An isoleucine in a loop, near a helix bearing glutamates and an arginine, marked the site on this target, the DNA mismatch repair protein MutT from a Bacillota bacterium. The binder was a nanobody, and each round altered the template, the best design up to then. All structures and binding effects were computed, and only experiments could confirm them.

Target: MRELHGEETSAGGVVWHQGRVLVLRNFRGEYIFPKGHIEAGETPPEAALREVAEESGLAATIISPLPDTTYSYQRVHGGTQEKRVIWFNMEAISDQIAVDGVEIRWGSFMSPWEAQRRLTHALDRQLLDQSTIAMQKR

Starting nanobody: QVQLQESGGGLVQPGGSLRLSCAASGTGSSLKYMGWYRQAPGKERELVASILRKDRTSYAESVEGRFTISRDNVKNTLYLQMNSLKPEDTAMYYCRDLIKQSWGQGTQVTVSS

Folding the sequences together gives this model.
Amino acid sequence: MRELHGEETSAGGVVWHQGRVLVLRNFRGEYIFPKGHIEAGETPPEAALREVAEESGLAATIISPLPDTTYSYQRVHGGTQEKRVIWFNMEAISDQIAVDGVEIRWGSFMSPWEAQRRLTHALDRQLLDQSTIAMQKR
Amino acid sequence: QVQLQESGGGLVQPGGSLRLSCAASGTGSSLKYMGWYRQAPGKERELVASILRKDRTSYAESVEGRFTISRDNVKNTLYLQMNSLKPEDTAMYYCRDLIKQSWGQGTQVTVSS
Repeated sequence: MRELHGEETSAGGVVWHQGRVLVLRNFRGEYIFPKGHIEAGETPPEAALREVAEESGLAATIISPLPDTTYSYQRVHGGTQEKRVIWFNMEAISDQIAVDGVEIRWGSFMSPWEAQRRLTHALDRQLLDQSTIAMQKR
Repeated sequence: QVQLQESGGGLVQPGGSLRLSCAASGTGSSLKYMGWYRQAPGKERELVASILRKDRTSYAESVEGRFTISRDNVKNTLYLQMNSLKPEDTAMYYCRDLIKQSWGQGTQVTVSS
């Protein structure tokens, strides 16, 4: 396991099915892609697949890596914490979503155009552009 | 480290049936998130059936209604029951731990008249 130097690392997936992309809504009302913390003993691809399965109920296959995203936030007890997300393009076997109901309130497959309109964060919208290009090369 | 061994493949006529088995062993093996993939000549591997937590199963459209995935947690074994086989089902079949991404060696299924 790589030692963290003031950085939290998560992994997640941009999940496609038949030309549509999975978008989730959390309980803060944000439209996001599935992701979560990498646990001890996991590799980033393992964590991404587990988080997709847990948050969306979907079995997926990794197609290709995507660029990491990084941002910073202030910790409750002082200091700046960096957050890094390692991302993967994925294809789901079906579109039958079953959200966890704990962290994720809702999920849907939608066109890339609708996803661009709904995604809350600019970094996720940029990631979607990169994912769309990668999936067109298939 | 998860170790997976498939068996049960063979030559069968169209309309026939086969049952594939996948014995799992090793550190990290749990059968919680498992799948069967296949790879036909000249094609990429494709996921054809999965079984997730609480026995949630999913199937590729091309095999739904004909294939059934199941597991036996006592024997630590994953199964794929394949009925009404067609020539297009001819492929090397692999089981996979969907989270650990480990593969078995594969078992050949050939559907030919």

Residues were numbered sequentially along each chain, not by an antibody scheme.

## Round 1: Q101→L

Q101, in the binder's CDR3, rested against the target's helical L49. Tagged Q101→L, the binder was predicted to bind about as before. Leucine kept L49 and reached target P45, while framework L47 met target A59. The extra nonpolar contact brought no evident benefit, and Q101 stayed.

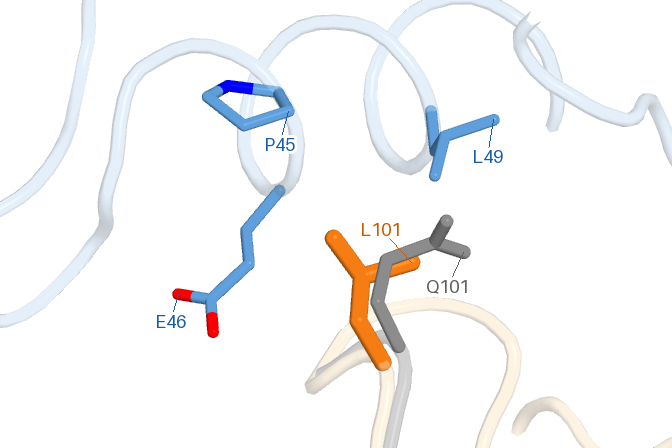
Q101→L beside target P45, E46 and L49, with the old side chain gray, the new one orange and target residues blue. Here and below, any dashes link polar atoms that lie close in one sampled model; only those that persist from model to model count as bonds in the text.

## Round 2: K54→R

K54, in CDR2, had no lasting contact with the target. The predicted consequence of K54→R was strengthened binding. Arginine kept the positive charge but found no lasting partner either, so contacts did not explain the gain. R54 entered the template.

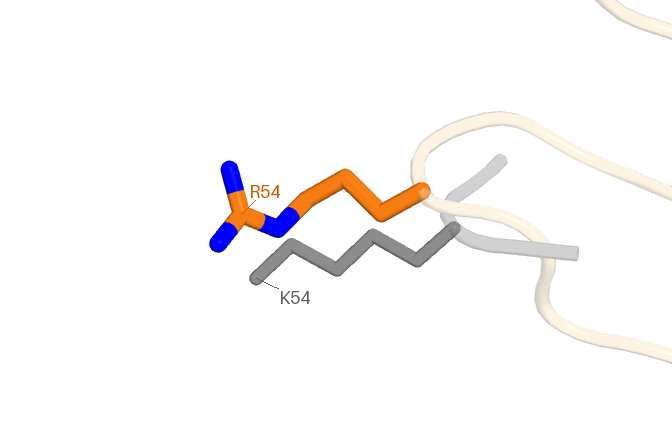
K54→R, with no target residue near enough to draw.

## Round 3: Y33→V

Y33, in CDR1, leaned on the target helix at A53 and hydrogen-bonded to its E54. The Y33→V variant was expected to bind far less avidly than the template and could not be placed reliably. Valine lacks tyrosine's reach and hydroxyl, which this template probably depended on. Y33 stayed.

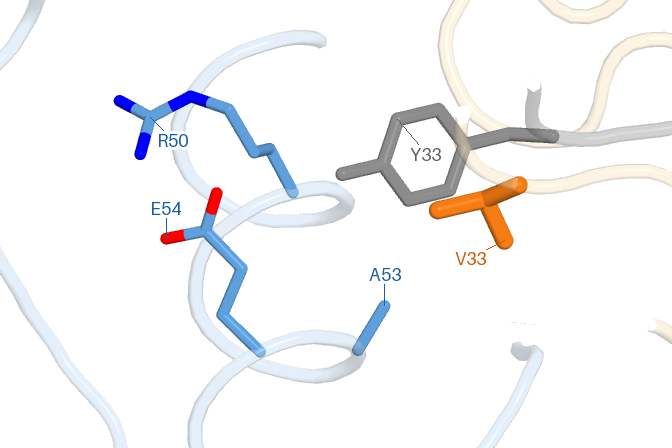
Y33→V near target R50, A53 and E54.

## Round 4: K100→T

K100, in CDR3, formed a salt bridge with target E46. Predicted binding after K100→T was sharply reduced. Threonine only grazed E46, and the binder moved on the target. A short, neutral side chain apparently could not stand in for the charge pair, and K100 was retained.

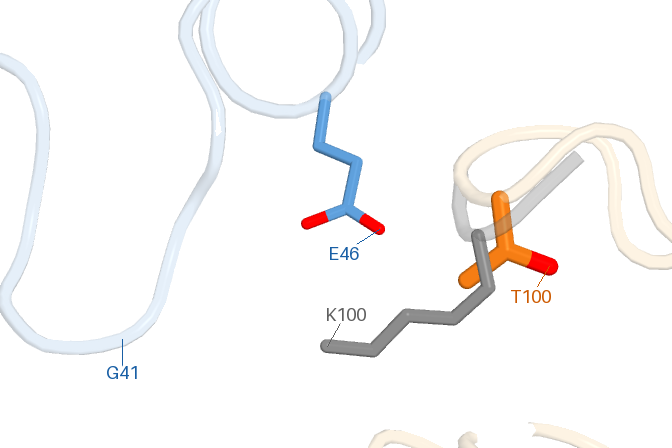
K100→T with target G41 and E46.

## Round 5: S58→H

S58, in CDR2, brushed the target's loop residues I93 and S94. With S58→H, the binder was predicted to grip worse. Histidine lay against target Q96 and hydrogen-bonded to it, but the binder settled differently, perhaps at a cost that outweighed the new bond. S58 stayed.

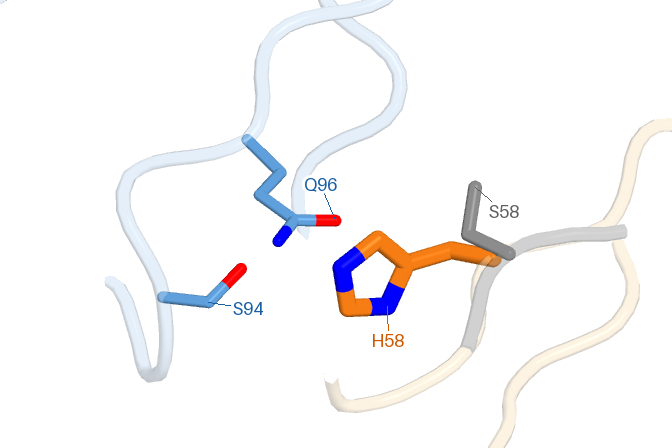
S58→H near target S94 and Q96, with the old binder laid onto the new pose.

## Round 6: L52→S, R53→Y, L98→F

In CDR2, L52 sat against target A53 and L58, and R53 formed a salt bridge with target E54. In CDR3, L98 skimmed target L49 and A59. Tagged with all three replacements, the binder was predicted to bind more readily.

S52 had no lasting partner, Y53 lay against E54, and F98 covered A59 and I93. The binder repositioned: its Y33 gained target L58, A59 and a hydrogen bond to the G57 backbone, while its I99 left E46. A closer fit over the nonpolar loops may have helped, but no single replacement could be credited. All three were carried forward.

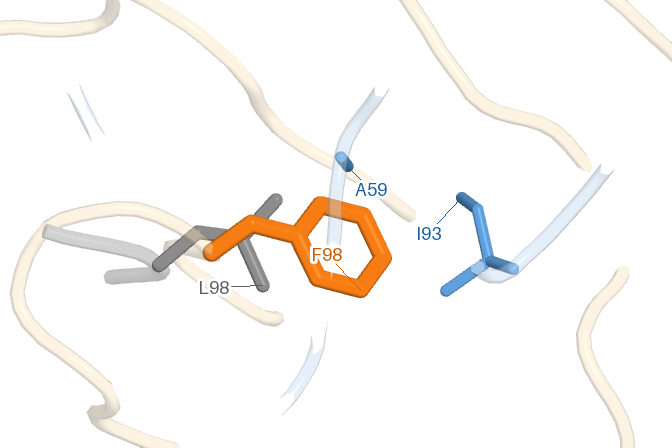
L98→F with target A59 and I93.

## Round 7: S58→H

In the new template, binder S58 had no persistent contact. The computed consequence of S58→H was greatly weakened binding. Histidine also found no partner, so the contacts left the loss unexplained. S58 remained.

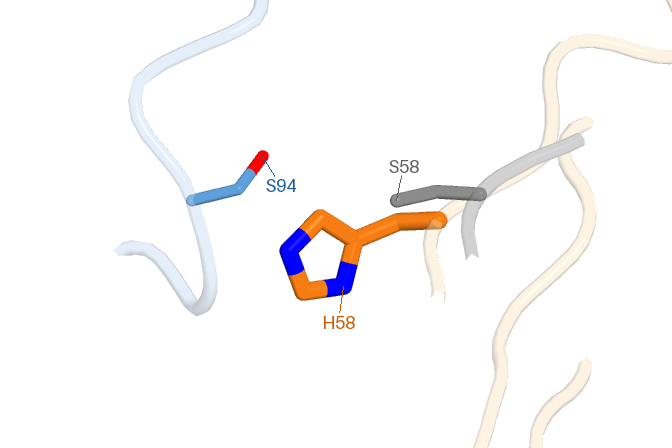
S58→H near target S94.

## Round 8: F98→V

The binder's F98 covered target A59 and I93. The F98→V variant was expected to bind far less avidly than the template, and no dependable complex emerged. Valine was probably too short to span this nonpolar patch as the ring had. F98 was kept.

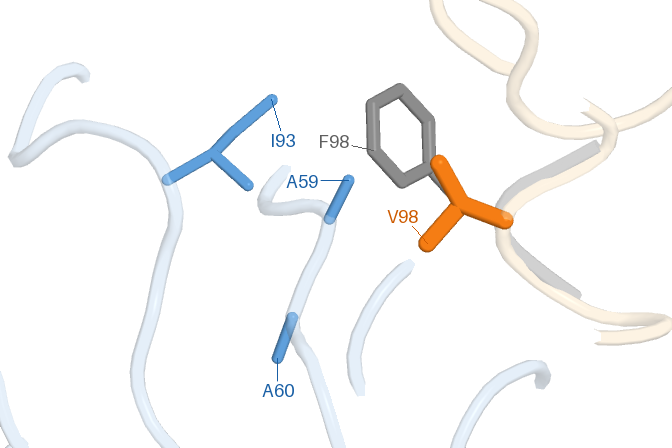
F98→V near target A59, A60 and I93, with the variant laid onto the earlier design's pose.

## Round 9: Y53→Q

Y53, in CDR2, lay against target E54. Predicted binding after Y53→Q was essentially unchanged. Glutamine made only glancing contact with target A53 and E54, suggesting that the ring was dispensable here. The template kept Y53.

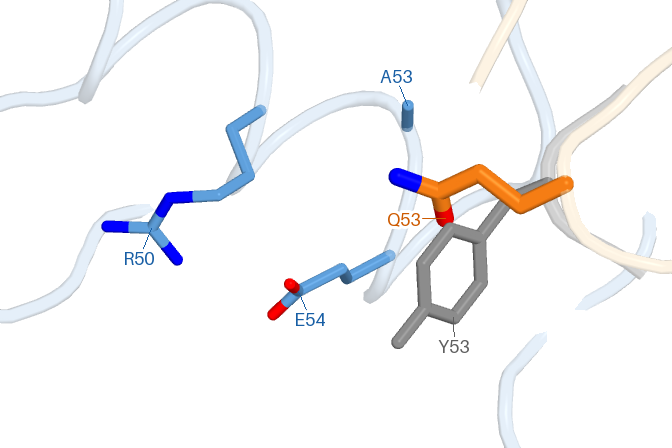
Y53→Q beside target R50, A53 and E54.

## Round 10: Y33→R, F98→L, I99→L

Binder Y33 touched target A53, G57, L58 and A59 and hydrogen-bonded to the G57 backbone. F98 covered A59 and I93, and I99 met the helix at L49 and R50. With these three replacements, the modelled binder gripped far worse and had no reliable placement. A charge against nonpolar loops, the lost ring or the altered branching at 99 could each have contributed. None was kept.

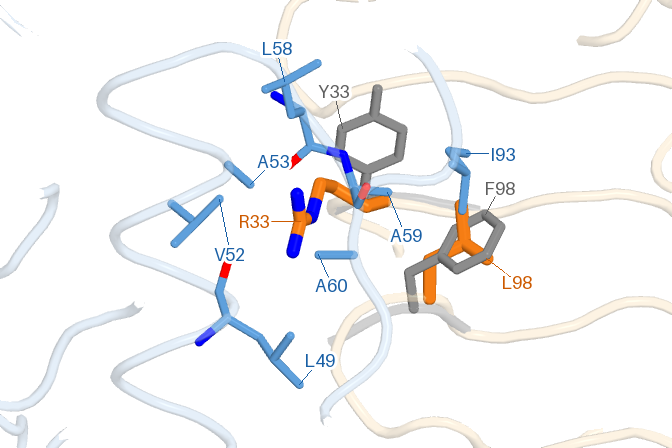
Y33→R and F98→L near target A53, L58, A59 and I93, with the variant laid onto the earlier design's pose.

## Round 11: R56→L

R56, in CDR2, rested on the target's loop residue A98. Tagged R56→L, the binder was predicted to bind much as before. Leucine only brushed A98, so neither the charge nor the fuller contact seemed important. R56 stayed.

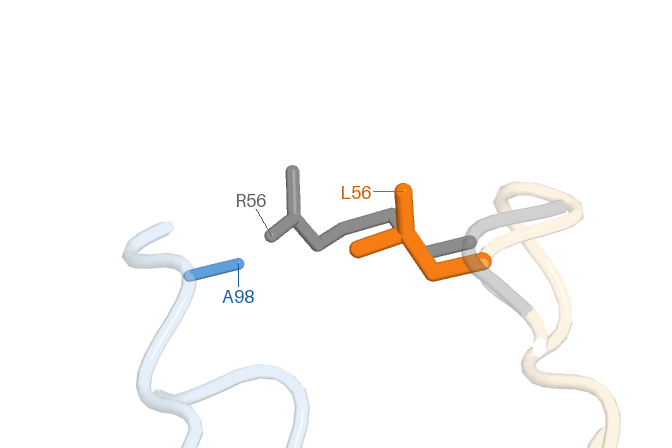
R56→L beside target A98.

## Round 12: Y33→V

Binder Y33 still spanned target A53 and G57 through A59, with its hydrogen bond to the G57 backbone. The predicted consequence of Y33→V was strengthened binding, and V33 joined the template.

Valine touched only A59. Binder F98 gained target T61, and binder I99 regained E46 while losing L49. This replacement had been very costly in round 3, before S52, Y53 and F98 arrived. With those present, the tyrosine may have become unnecessary, and a smaller side chain may have let CDR3 settle better.

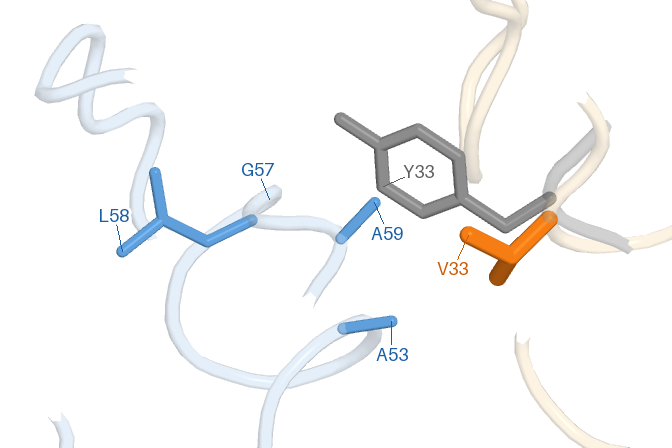
Y33→V with target A53, G57, L58 and A59.

## Round 13: I99→E

I99, in CDR3, lay against target E46 and R50. The I99→E variant was expected to bind far less avidly than the template, with no trustworthy placement. Although R50 offered an opposite charge, glutamate probably suffered from repulsion by E46 and the loss of nonpolar packing. I99 stayed.

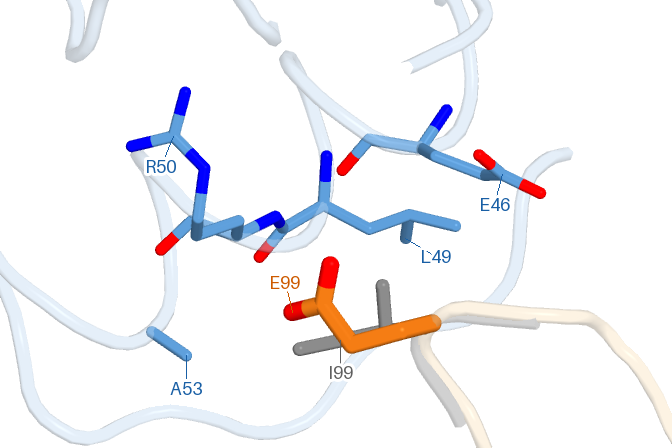
I99→E near target E46, L49, R50 and A53, with the variant laid onto the earlier design's pose.

## Round 14: R96→E

R96, in CDR3, made only faint contact with the target's strand residue T61. Predicted binding after R96→E was sharply reduced. Glutamate had no lasting partner, but losing so light a contact hardly explained the drop. The reversed charge may have disfavored an acidic site or disturbed CDR3 itself. R96 was retained.

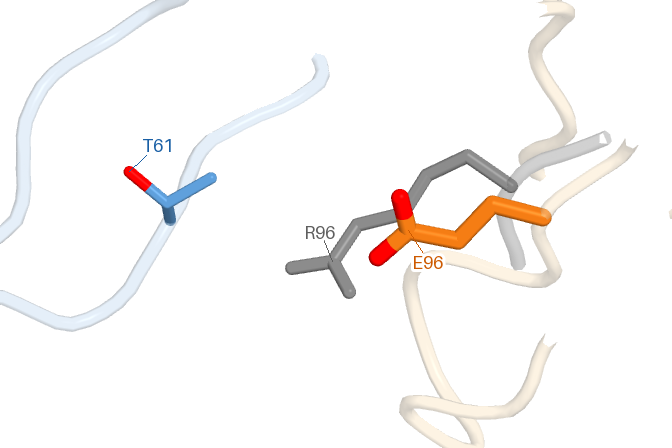
R96→E near target T61.

## Round 15: Y53→I, F98→L, Q101→R

Binder Y53 touched target A53 and E54, F98 covered A59, T61 and I93, and Q101 rested on L49. With these three replacements, the binder was predicted to grip far worse and could not be positioned with confidence. Losing the F98 ring was a plausible cause, given round 8, but its effect was not isolated. The template stood.

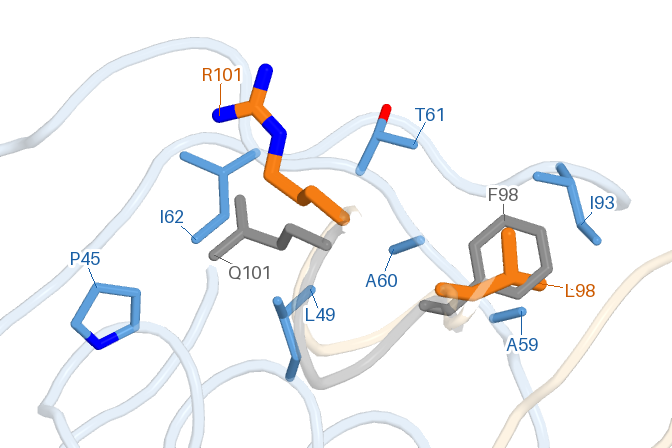
F98→L and Q101→R near target P45, L49, A59, T61 and I93, with the variant laid onto the earlier design's pose.

## Round 16: S58→H

Binder S58 again lacked a lasting partner. Tagged S58→H, the binder was predicted to bind more readily, and H58 entered the template. Histidine lay against target S94 and hydrogen-bonded to Q96.

The template differed from that of round 7 only by V33, which perhaps let histidine reach this loop without displacing the binder. The hydrogen bond alone was no explanation, since it had also formed in round 5.

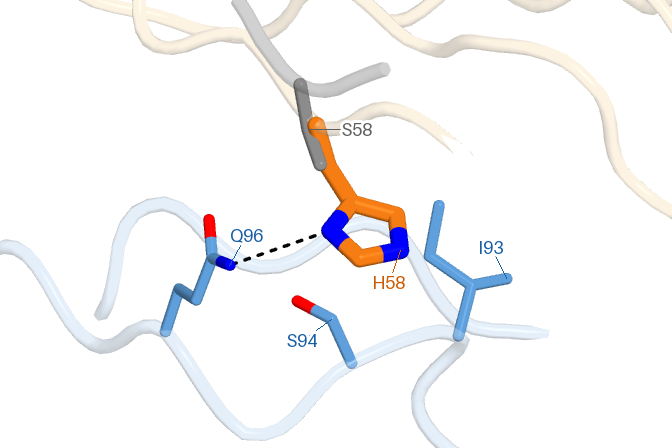
S58→H with target I93, S94 and Q96.

## Round 17: S29→A

S29, in CDR1, had no persistent target contact. The computed consequence of S29→A was preserved binding. Alanine likewise stayed clear of the interface. Binder H58 lost its hydrogen bond to Q96, hinting that this bond mattered little. S29 stayed.

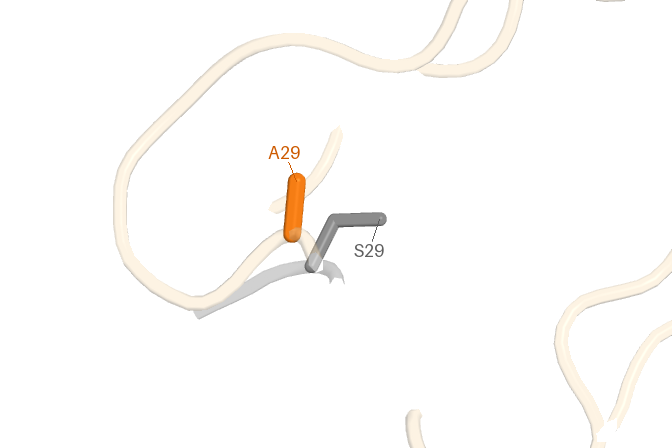
S29→A, with no target residue near enough to draw.

## What the predictions favored

The best design came from round 16 and carried Y33→V, L52→S, R53→Y, K54→R, S58→H and L98→F. It was predicted to bind far better than the start, with a confidently modelled interface.

Final nanobody: QVQLQESGGGLVQPGGSLRLSCAASGTGSSLKVMGWYRQAPGKERELVASISYRDRTHYAESVEGRFTISRDNVKNTLYLQMNSLKPEDTAMYYCRDFIKQSWGQGTQVTVSS

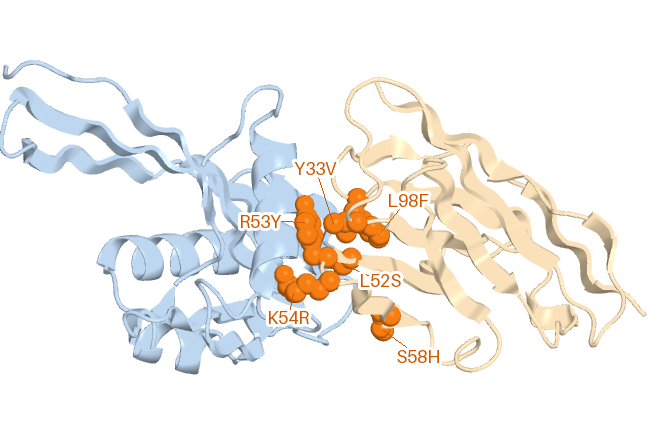
The whole final complex, with the target pale blue, the binder pale orange and side chains that differ from the start as orange spheres.

In CDR3, the predictions favored a large aromatic residue at 98 over target A59, T61 and I93, a nonpolar one at 99 against E46 and R50, and a positive one at 100 paired with E46. Binder V33 and framework L47 added nonpolar cover at A59 and I93.

CDR2 supplied the polar contacts. In the final model, S52 hydrogen-bonded to the target's G57 backbone, and R54 to the backbones of target E54 and A98 while touching D100. H58 met S94 and Q96. Binder positions 29, 53, 56 and 101 each tolerated a single replacement.

The predictions disfavored shrinking F98, putting a short neutral residue at 100, and placing glutamate at 96 or 99. They favored valine at 33 only once S52, Y53 and F98 were present, and histidine at 58 only after that valine had joined them.